# Design review: a minibinder against a YCII-related domain

This site asked a binder to cover nonpolar side chains on an exposed helix while accommodating the arginine, lysine and glutamate among them. Beside the helix, a C-terminal loop offered backbone groups for hydrogen bonding. The target was a YCII-related domain-containing protein from leotiomyceta, and the binder was a 92-residue minibinder that met it with strands and loops.

Target sequence: MATKYDWIVLIPDHKGALAKRIAARPDHLKGIASRIESGVWIMGGPTLDYPPIDGQEKAINGSCIVANAPSREEVMEEIRKDIYATSGVWNLEKITILPLMTAFRKGLPGSTY

Starting binder: GELVESERSDSTDFDDIIYVLLRDGDRVYPVYFILTSPRVALVFDEDQDRLRRYRAERADDGNEYRLYDRDGDLVYVLWKDDDGRIYARRLR

Backbone model:
Amino acid sequence: MATKYDWIVLIPDHKGALAKRIAARPDHLKGIASRIESGVWIMGGPTLDYPPIDGQEKAINGSCIVANAPSREEVMEEIRKDIYATSGVWNLEKITILPLMTAFRKGLPGSTY
Amino acid sequence: GELVESERSDSTDFDDIIYVLLRDGDRVYPVYFILTSPRVALVFDEDQDRLRRYRAERADDGNEYRLYDRDGDLVYVLWKDDDGRIYARRLR
Repeated sequence: MATKYDWIVLIPDHKGALAKRIAARPDHLKGIASRIESGVWIMGGPTLDYPPIDGQEKAINGSCIVANAPSREEVMEEIRKDIYATSGVWNLEKITILPLMTAFRKGLPGSTY
Repeated sequence: GELVESERSDSTDFDDIIYVLLRDGDRVYPVYFILTSPRVALVFDEDQDRLRRYRAERADDGNEYRLYDRDGDLVYVLWKDDDGRIYARRLR
């Protein structure tokens, strides 16, 4: 079994992709469930232009993922499987993937992990 | 806690993502359930924008799941009606 490292991933959405992203969200959630359970995805969520404002549509502009995998190539392979990649929500030409030395990680309030 | 019941789901297969609208008094909000195994469910609550993991217990006939939080309290029940449609109820 190969040594695994953490990777931070930032993926901007294509301009104008928000409606497509919302429509594809159920398939996205289904697709990431196994990766969350296996530990390949260890943190994630949408990124925003600004913090949420009550009563307003969220200004989602992309995604953040922290992955645990042996290589950048394996992280990219898992990303390419996602409906957001295959349906044109994510702009993979502008993806950022960096190895991450995770110094600390605090659980979310109410998390069952 | 107040009993929260789903109105209706278009889902008929526990192996697929389950989308329900839950009612809490006058408030209606969407929740997604992903049963990753007979023992694990991931639940996305759009009201909280949070994905949470629950311990699942599948009924012997396969028509019901009970979801428990980390304290062992029952939080959700999912079940199939006679037409095979999946409903959900929140207990906490």

All structures and effects on binding were computed, not measured, with each outcome reflecting how a structure prediction model rated the interface. Below, target residues are labelled as such, and all others belong to the binder.

## The central strands and the target's C-terminal loop

The first variant mutated Y to V at position 32, D to E at position 49 and R to Y at position 53, and was predicted to bind far worse than the starting design. Y32 had rested against target P26 and L29, while D49 and R53 had formed salt bridges with target K58 and E37, respectively. The variant could not be placed reliably on the target, and no single mutation could be blamed.

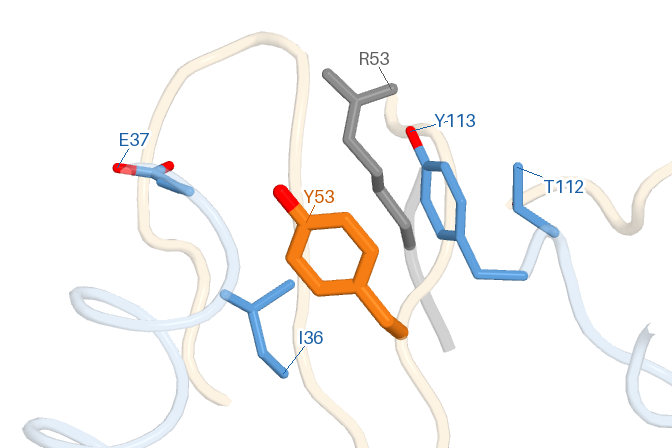
R to Y at position 53, with the old side chain gray, the new one orange, and target I36, E37, T112 and Y113 blue. These views use one predicted model apiece and draw its polar contacts as dashes; the text counts only contacts that most of the models share.

Mutating R to E at position 70 left predicted affinity about the same, so the start remained the working design. This loop residue traded a hydrogen bond to the target S111 backbone for packing against target T112. R52 gained a bond to the target G110 backbone, which may have compensated.

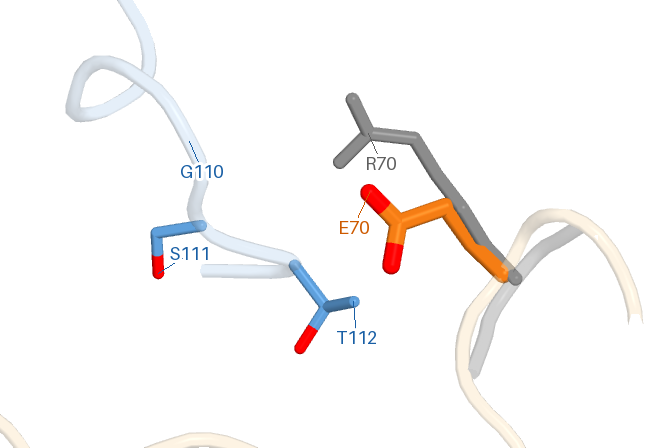
R to E at position 70, beside target G110, S111 and T112.

T to L at position 36, on the second strand, was level by the score and was not kept. Leucine preserved the contact with target E37 and reached target A33, and the D15 backbone bonded to target K30. These extra contacts brought no evident benefit.

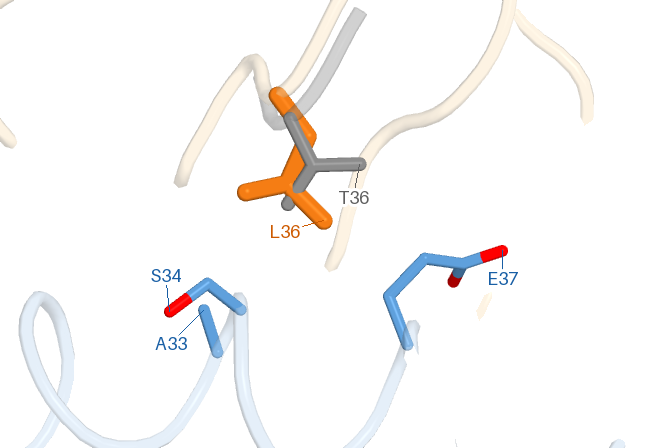
T to L at position 36, with target A33, S34 and E37.

Combining I to T at position 34, L to Y at position 42 and R to E at position 70 was predicted to impair binding severely. I34 and L42 had both covered target A33, with L42 also meeting target I36 and Y113. No dependable complex emerged. Since E70 alone had been tolerated, suspicion fell on one or both strand mutations.

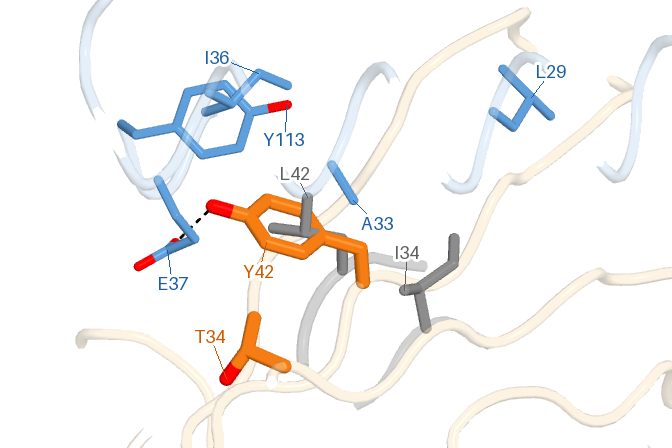
L to Y at position 42 and I to T at position 34, near target L29, A33, I36 and E37.

With R to M at position 53, predicted affinity decreased. From the fourth strand, arginine had paired with target E37 and lain against target Y113. Methionine offers a long side chain without the charge, so losing the salt bridge was a plausible cause, although the variant's binding position was uncertain.

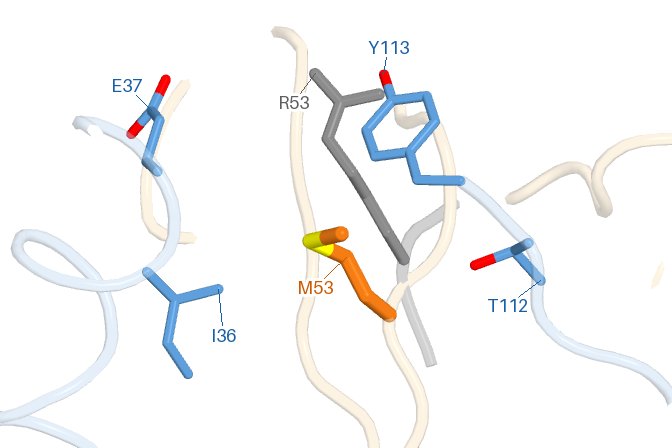
R to M at position 53, among target I36, E37, T112 and Y113.

A variant carrying I to M at position 34, F to Y at position 44 and D to P at position 49 was inferior by the score. Position 34 shifted from target A33 to target L29, which Y44 touched as phenylalanine had. P49 met target P46 and gave up the salt bridge to target K58. Altered packing or lost charge may have outweighed new contacts from D47 and R52.

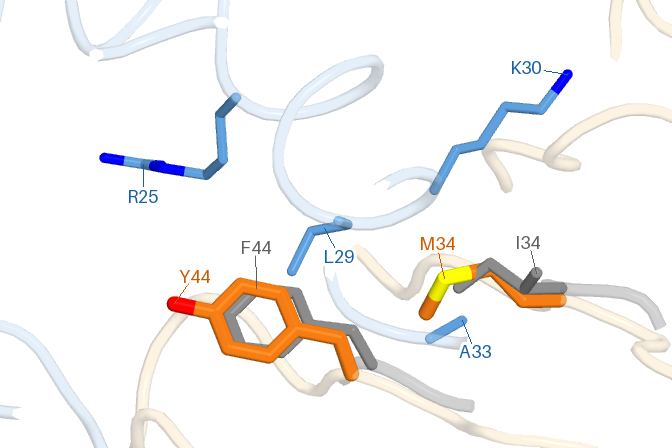
I to M at position 34 and F to Y at position 44, facing target R25, L29, K30 and A33.

## Along the target helix

Together, I to P at position 17, Y to T at position 19 and T to L at position 36 were predicted to improve binding, and this variant became the working design. P17 retained the loop's contact with target P26 and added target K30. T19 grazed target P26, where tyrosine had made no steady contact, and L36 spanned target A33 and E37. Nearby, D15 and I34 engaged target K30, and Y32 reached target R25.

Proline restricts the backbone and may have settled the loop against the helix. L36 alone had made no difference, which suggested a role for position 17 or 19 without separating the two.

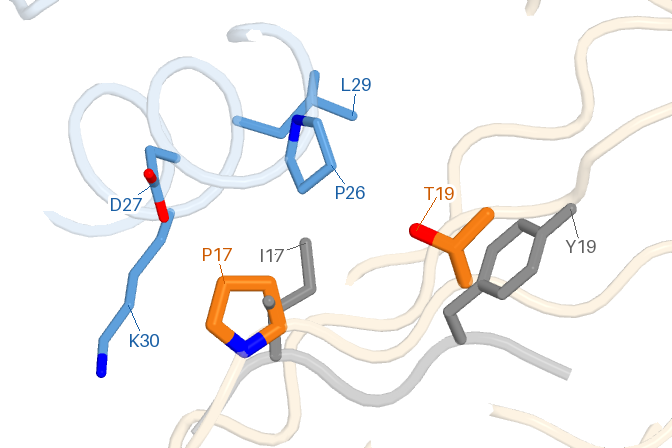
I to P at position 17 and Y to T at position 19, beside target P26, D27, L29 and K30.

The next variant mutated F to L at position 44, L to M at position 51 and R to F at position 53, and predicted affinity fell sharply. F44 had covered target L29, L51 had only brushed the target, and R53 had paired with target E37. The new complex was too uncertain to interpret, but the loss was consistent with earlier replacements of R53.

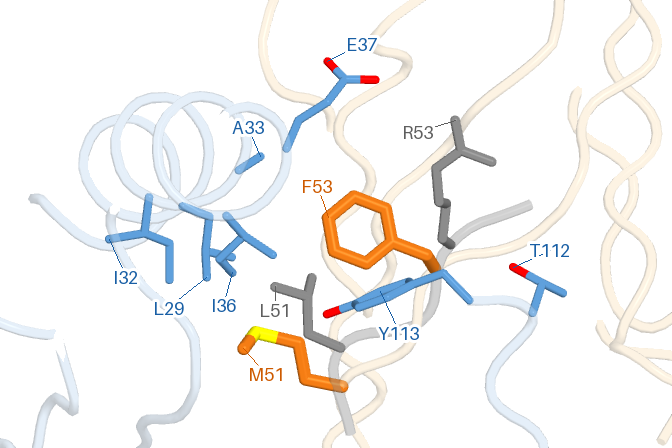
R to F at position 53 and L to M at position 51, near target I32, I36, E37 and Y113.

L to Y at position 42, now on its own, was predicted to bind far better and joined the working design. Leucine on this third strand had contacted target A33, E37 and Y113. Tyrosine lay across target A33, I36 and E37 and hydrogen-bonded to that glutamate, while I34 and L36 each gave up a contact there.

A ring tipped with a hydroxyl plausibly suited a nonpolar patch ending in a carboxylate. The same mutation had appeared in a much inferior variant, so that earlier loss probably depended on the accompanying mutations, especially T34, or on the different background.

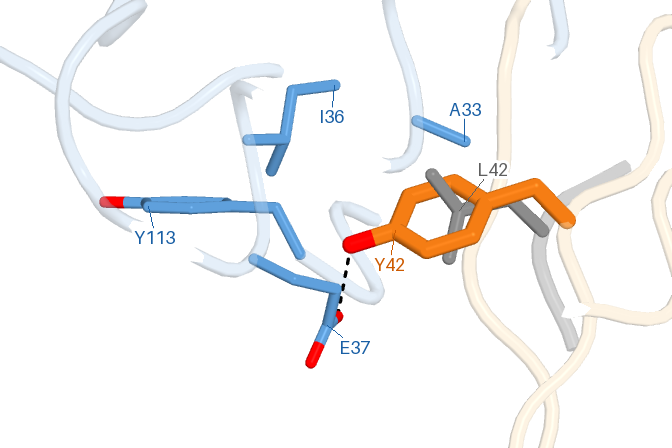
L to Y at position 42, with target A33, I36, E37 and Y113.

## The rim and outlying positions

Mutating D to N at position 15, Q to D at position 48 and R to Y at position 50 left predicted binding essentially unchanged, and the working design stood. Position 15 bonded to target K30 through its backbone with either side chain, and position 48 had no steady contact. Y50 leaned on target L108 and P109 but lacked arginine's bond to the latter's backbone, which R52 now supplied.

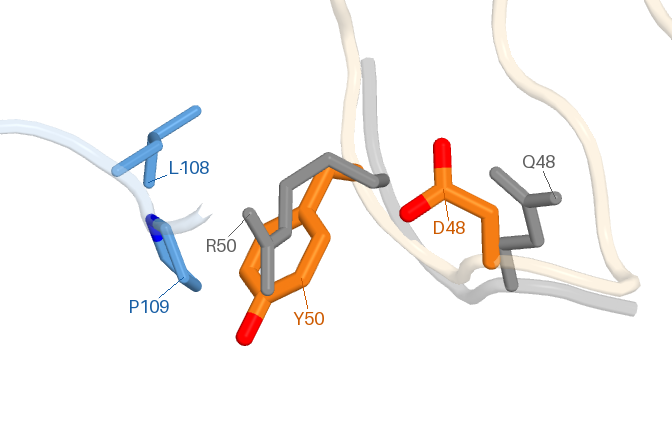
R to Y at position 50 and Q to D at position 48, with target L108 and P109.

R to K at position 8 was neutral by the score and was set aside. The mutation conserved the charge at a loop position with no steady target contact.

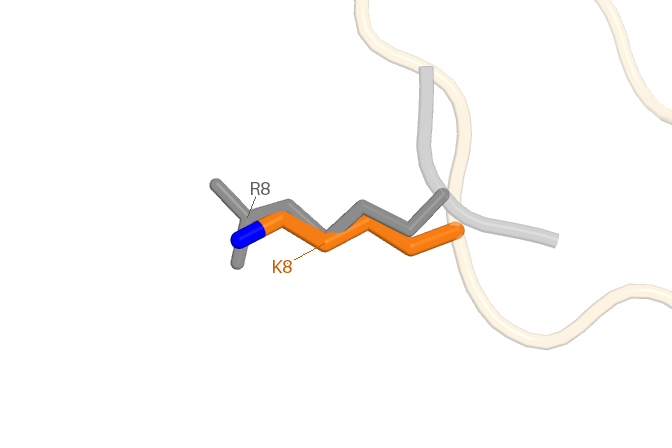
R to K at position 8, with no target residue close enough to draw.

A variant with L to I at position 35, R to D at position 39 and R to E at position 58 was predicted to bind about as well as the working design, and was not adopted. None of these positions engaged the target before or after, which probably explained the tolerance of two charge reversals. V40 gained a contact with target E37.

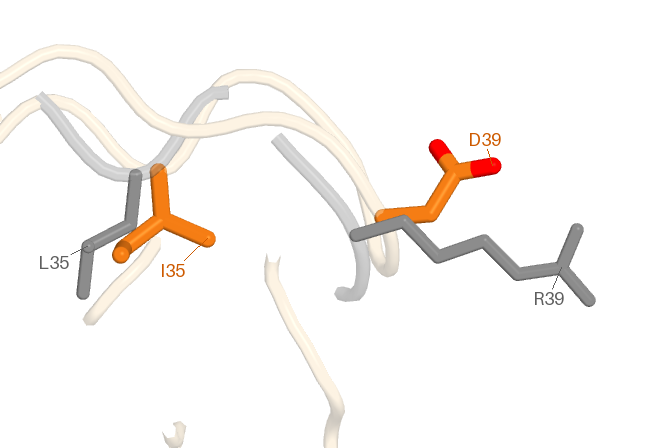
L to I at position 35 and R to D at position 39, with no target residue in drawing range.

## The contact loops and the fourth strand

P to H at position 17 was predicted to impair binding. Histidine still touched target P26 and formed a hydrogen bond with target D27, but lost target K30. The new bond apparently did not make up for proline's packing or rigidity.

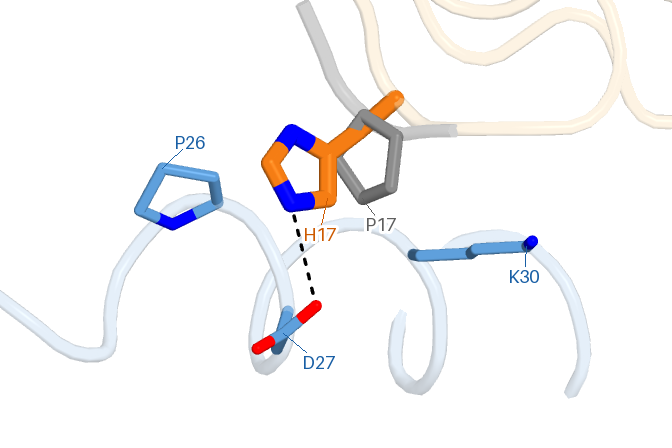
P to H at position 17, next to target P26, D27 and K30.

Predicted affinity held steady with D to N at position 15, D to G at position 49 and R to E at position 70, none of which was retained. N15 kept its backbone bond and E70 met target T112. Glycine removed the salt bridge to target K58, but the E46 backbone bonded to that lysine, so the bridge appeared replaceable.

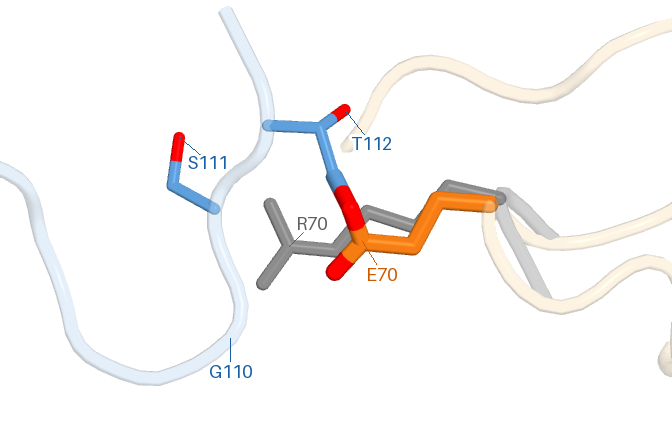
R to E at position 70, near target G110, S111 and T112.

Q to T at position 48, R to H at position 50 and R to E at position 70 gave a comparable variant by the score, leaving the working design in place. T48 made no steady contact, H50 kept target L108, and E70 again touched target T112. Hydrogen bonds to target P109, S111 and T112 disappeared while R52 gained one to target Y113, suggesting that this loop accepted several arrangements.

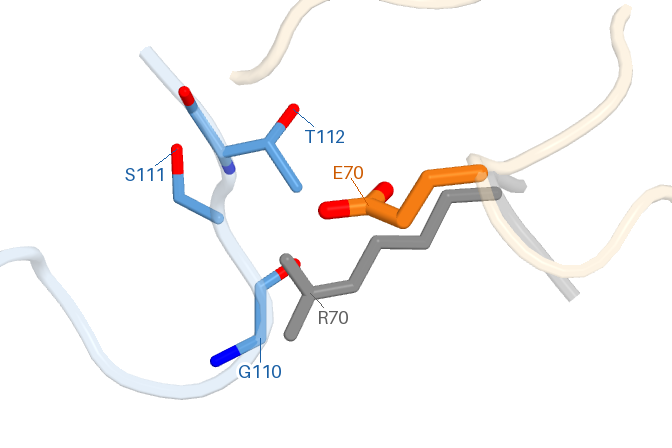
R to E at position 70, alongside target G110, S111 and T112.

## The helix-facing strands and an outer loop

Mutating I to Y at position 34 decreased predicted affinity. Tyrosine kept isoleucine's contacts with target L29 and K30 and bonded to the target P26 backbone. However, P17 lost target P26, and Y32 lost target R25 and L29. The larger ring seemed to displace useful neighbors, despite contacts gained farther along the helix.

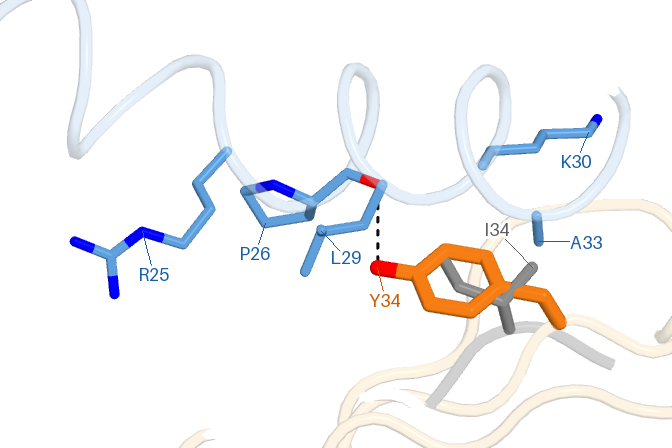
I to Y at position 34, with target R25, P26, L29, K30 and A33.

E to D at position 7 made no appreciable difference to predicted binding and was not kept. Neither acidic side chain engaged the target from this loop.

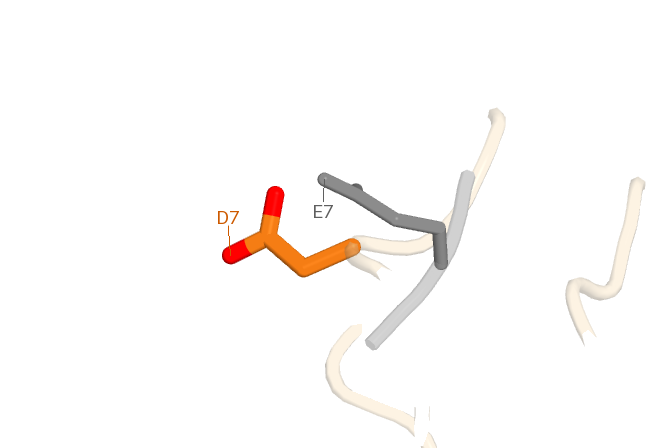
E to D at position 7, with no target residue near enough to show.

With I to V at position 34, Y to S at position 42 and F to Y at position 44, the binder was far inferior by the score. V34 kept target K30 but lost target L29, which position 44 still touched. S42 bonded to target Y113 and abandoned target A33, I36 and E37. Losing the ring was a likely contributor, though the mutations were not separated.

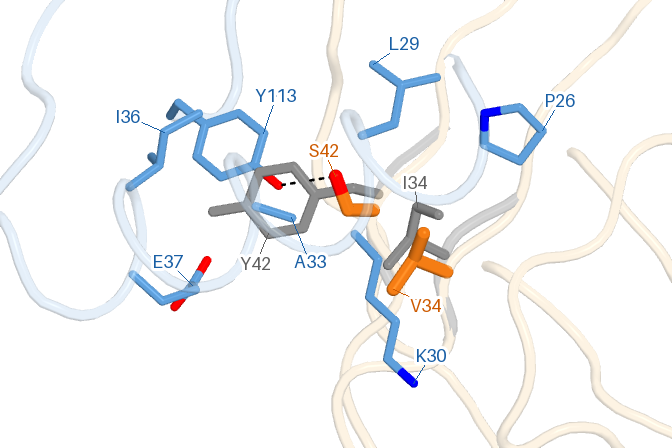
Y to S at position 42 and I to V at position 34, near target L29, K30, A33, I36, E37 and Y113.

## The whole interface

The best design carried I to P at position 17, Y to T at position 19, T to L at position 36 and L to Y at position 42. It was predicted to bind far better than the start, with a confidently modelled interface.

Final binder: GELVESERSDSTDFDDPITVLLRDGDRVYPVYFILLSPRVAYVFDEDQDRLRRYRAERADDGNEYRLYDRDGDLVYVLWKDDDGRIYARRLR

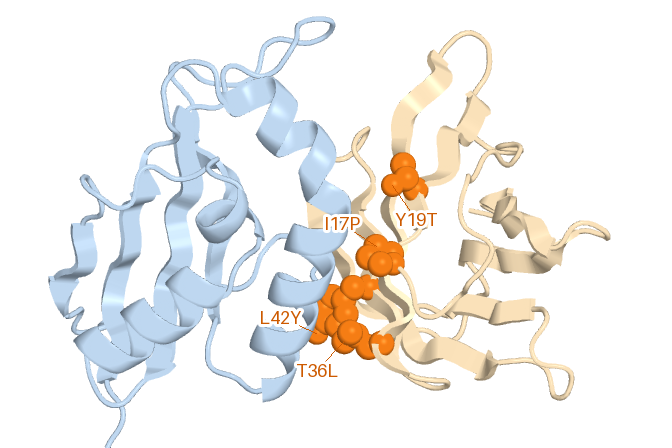
The final complex, with the target pale blue, the binder pale orange and side chains that differ from the start as orange spheres.

The predictions favored close coverage of the target helix, with polar partners for target E37. The strongest evidence supported tyrosine at position 42 for packing and hydrogen bonding, arginine at 53 for the salt bridge, and proline at 17 against target P26 and K30. Isoleucine suited position 34, where every variant with a replacement was predicted to bind worse, although only tyrosine was tested alone. The aromatic Y32 and F44 covered target L29 and seemed worth preserving, but neither was mutated in isolation.

Positions 15, 50 and 70 tolerated the replacements tried, as did the outlying sites. The predictions argued against removing the charge at 53, shrinking 42 to serine, crowding 34 with a ring, or trading helix packing for an extra hydrogen bond.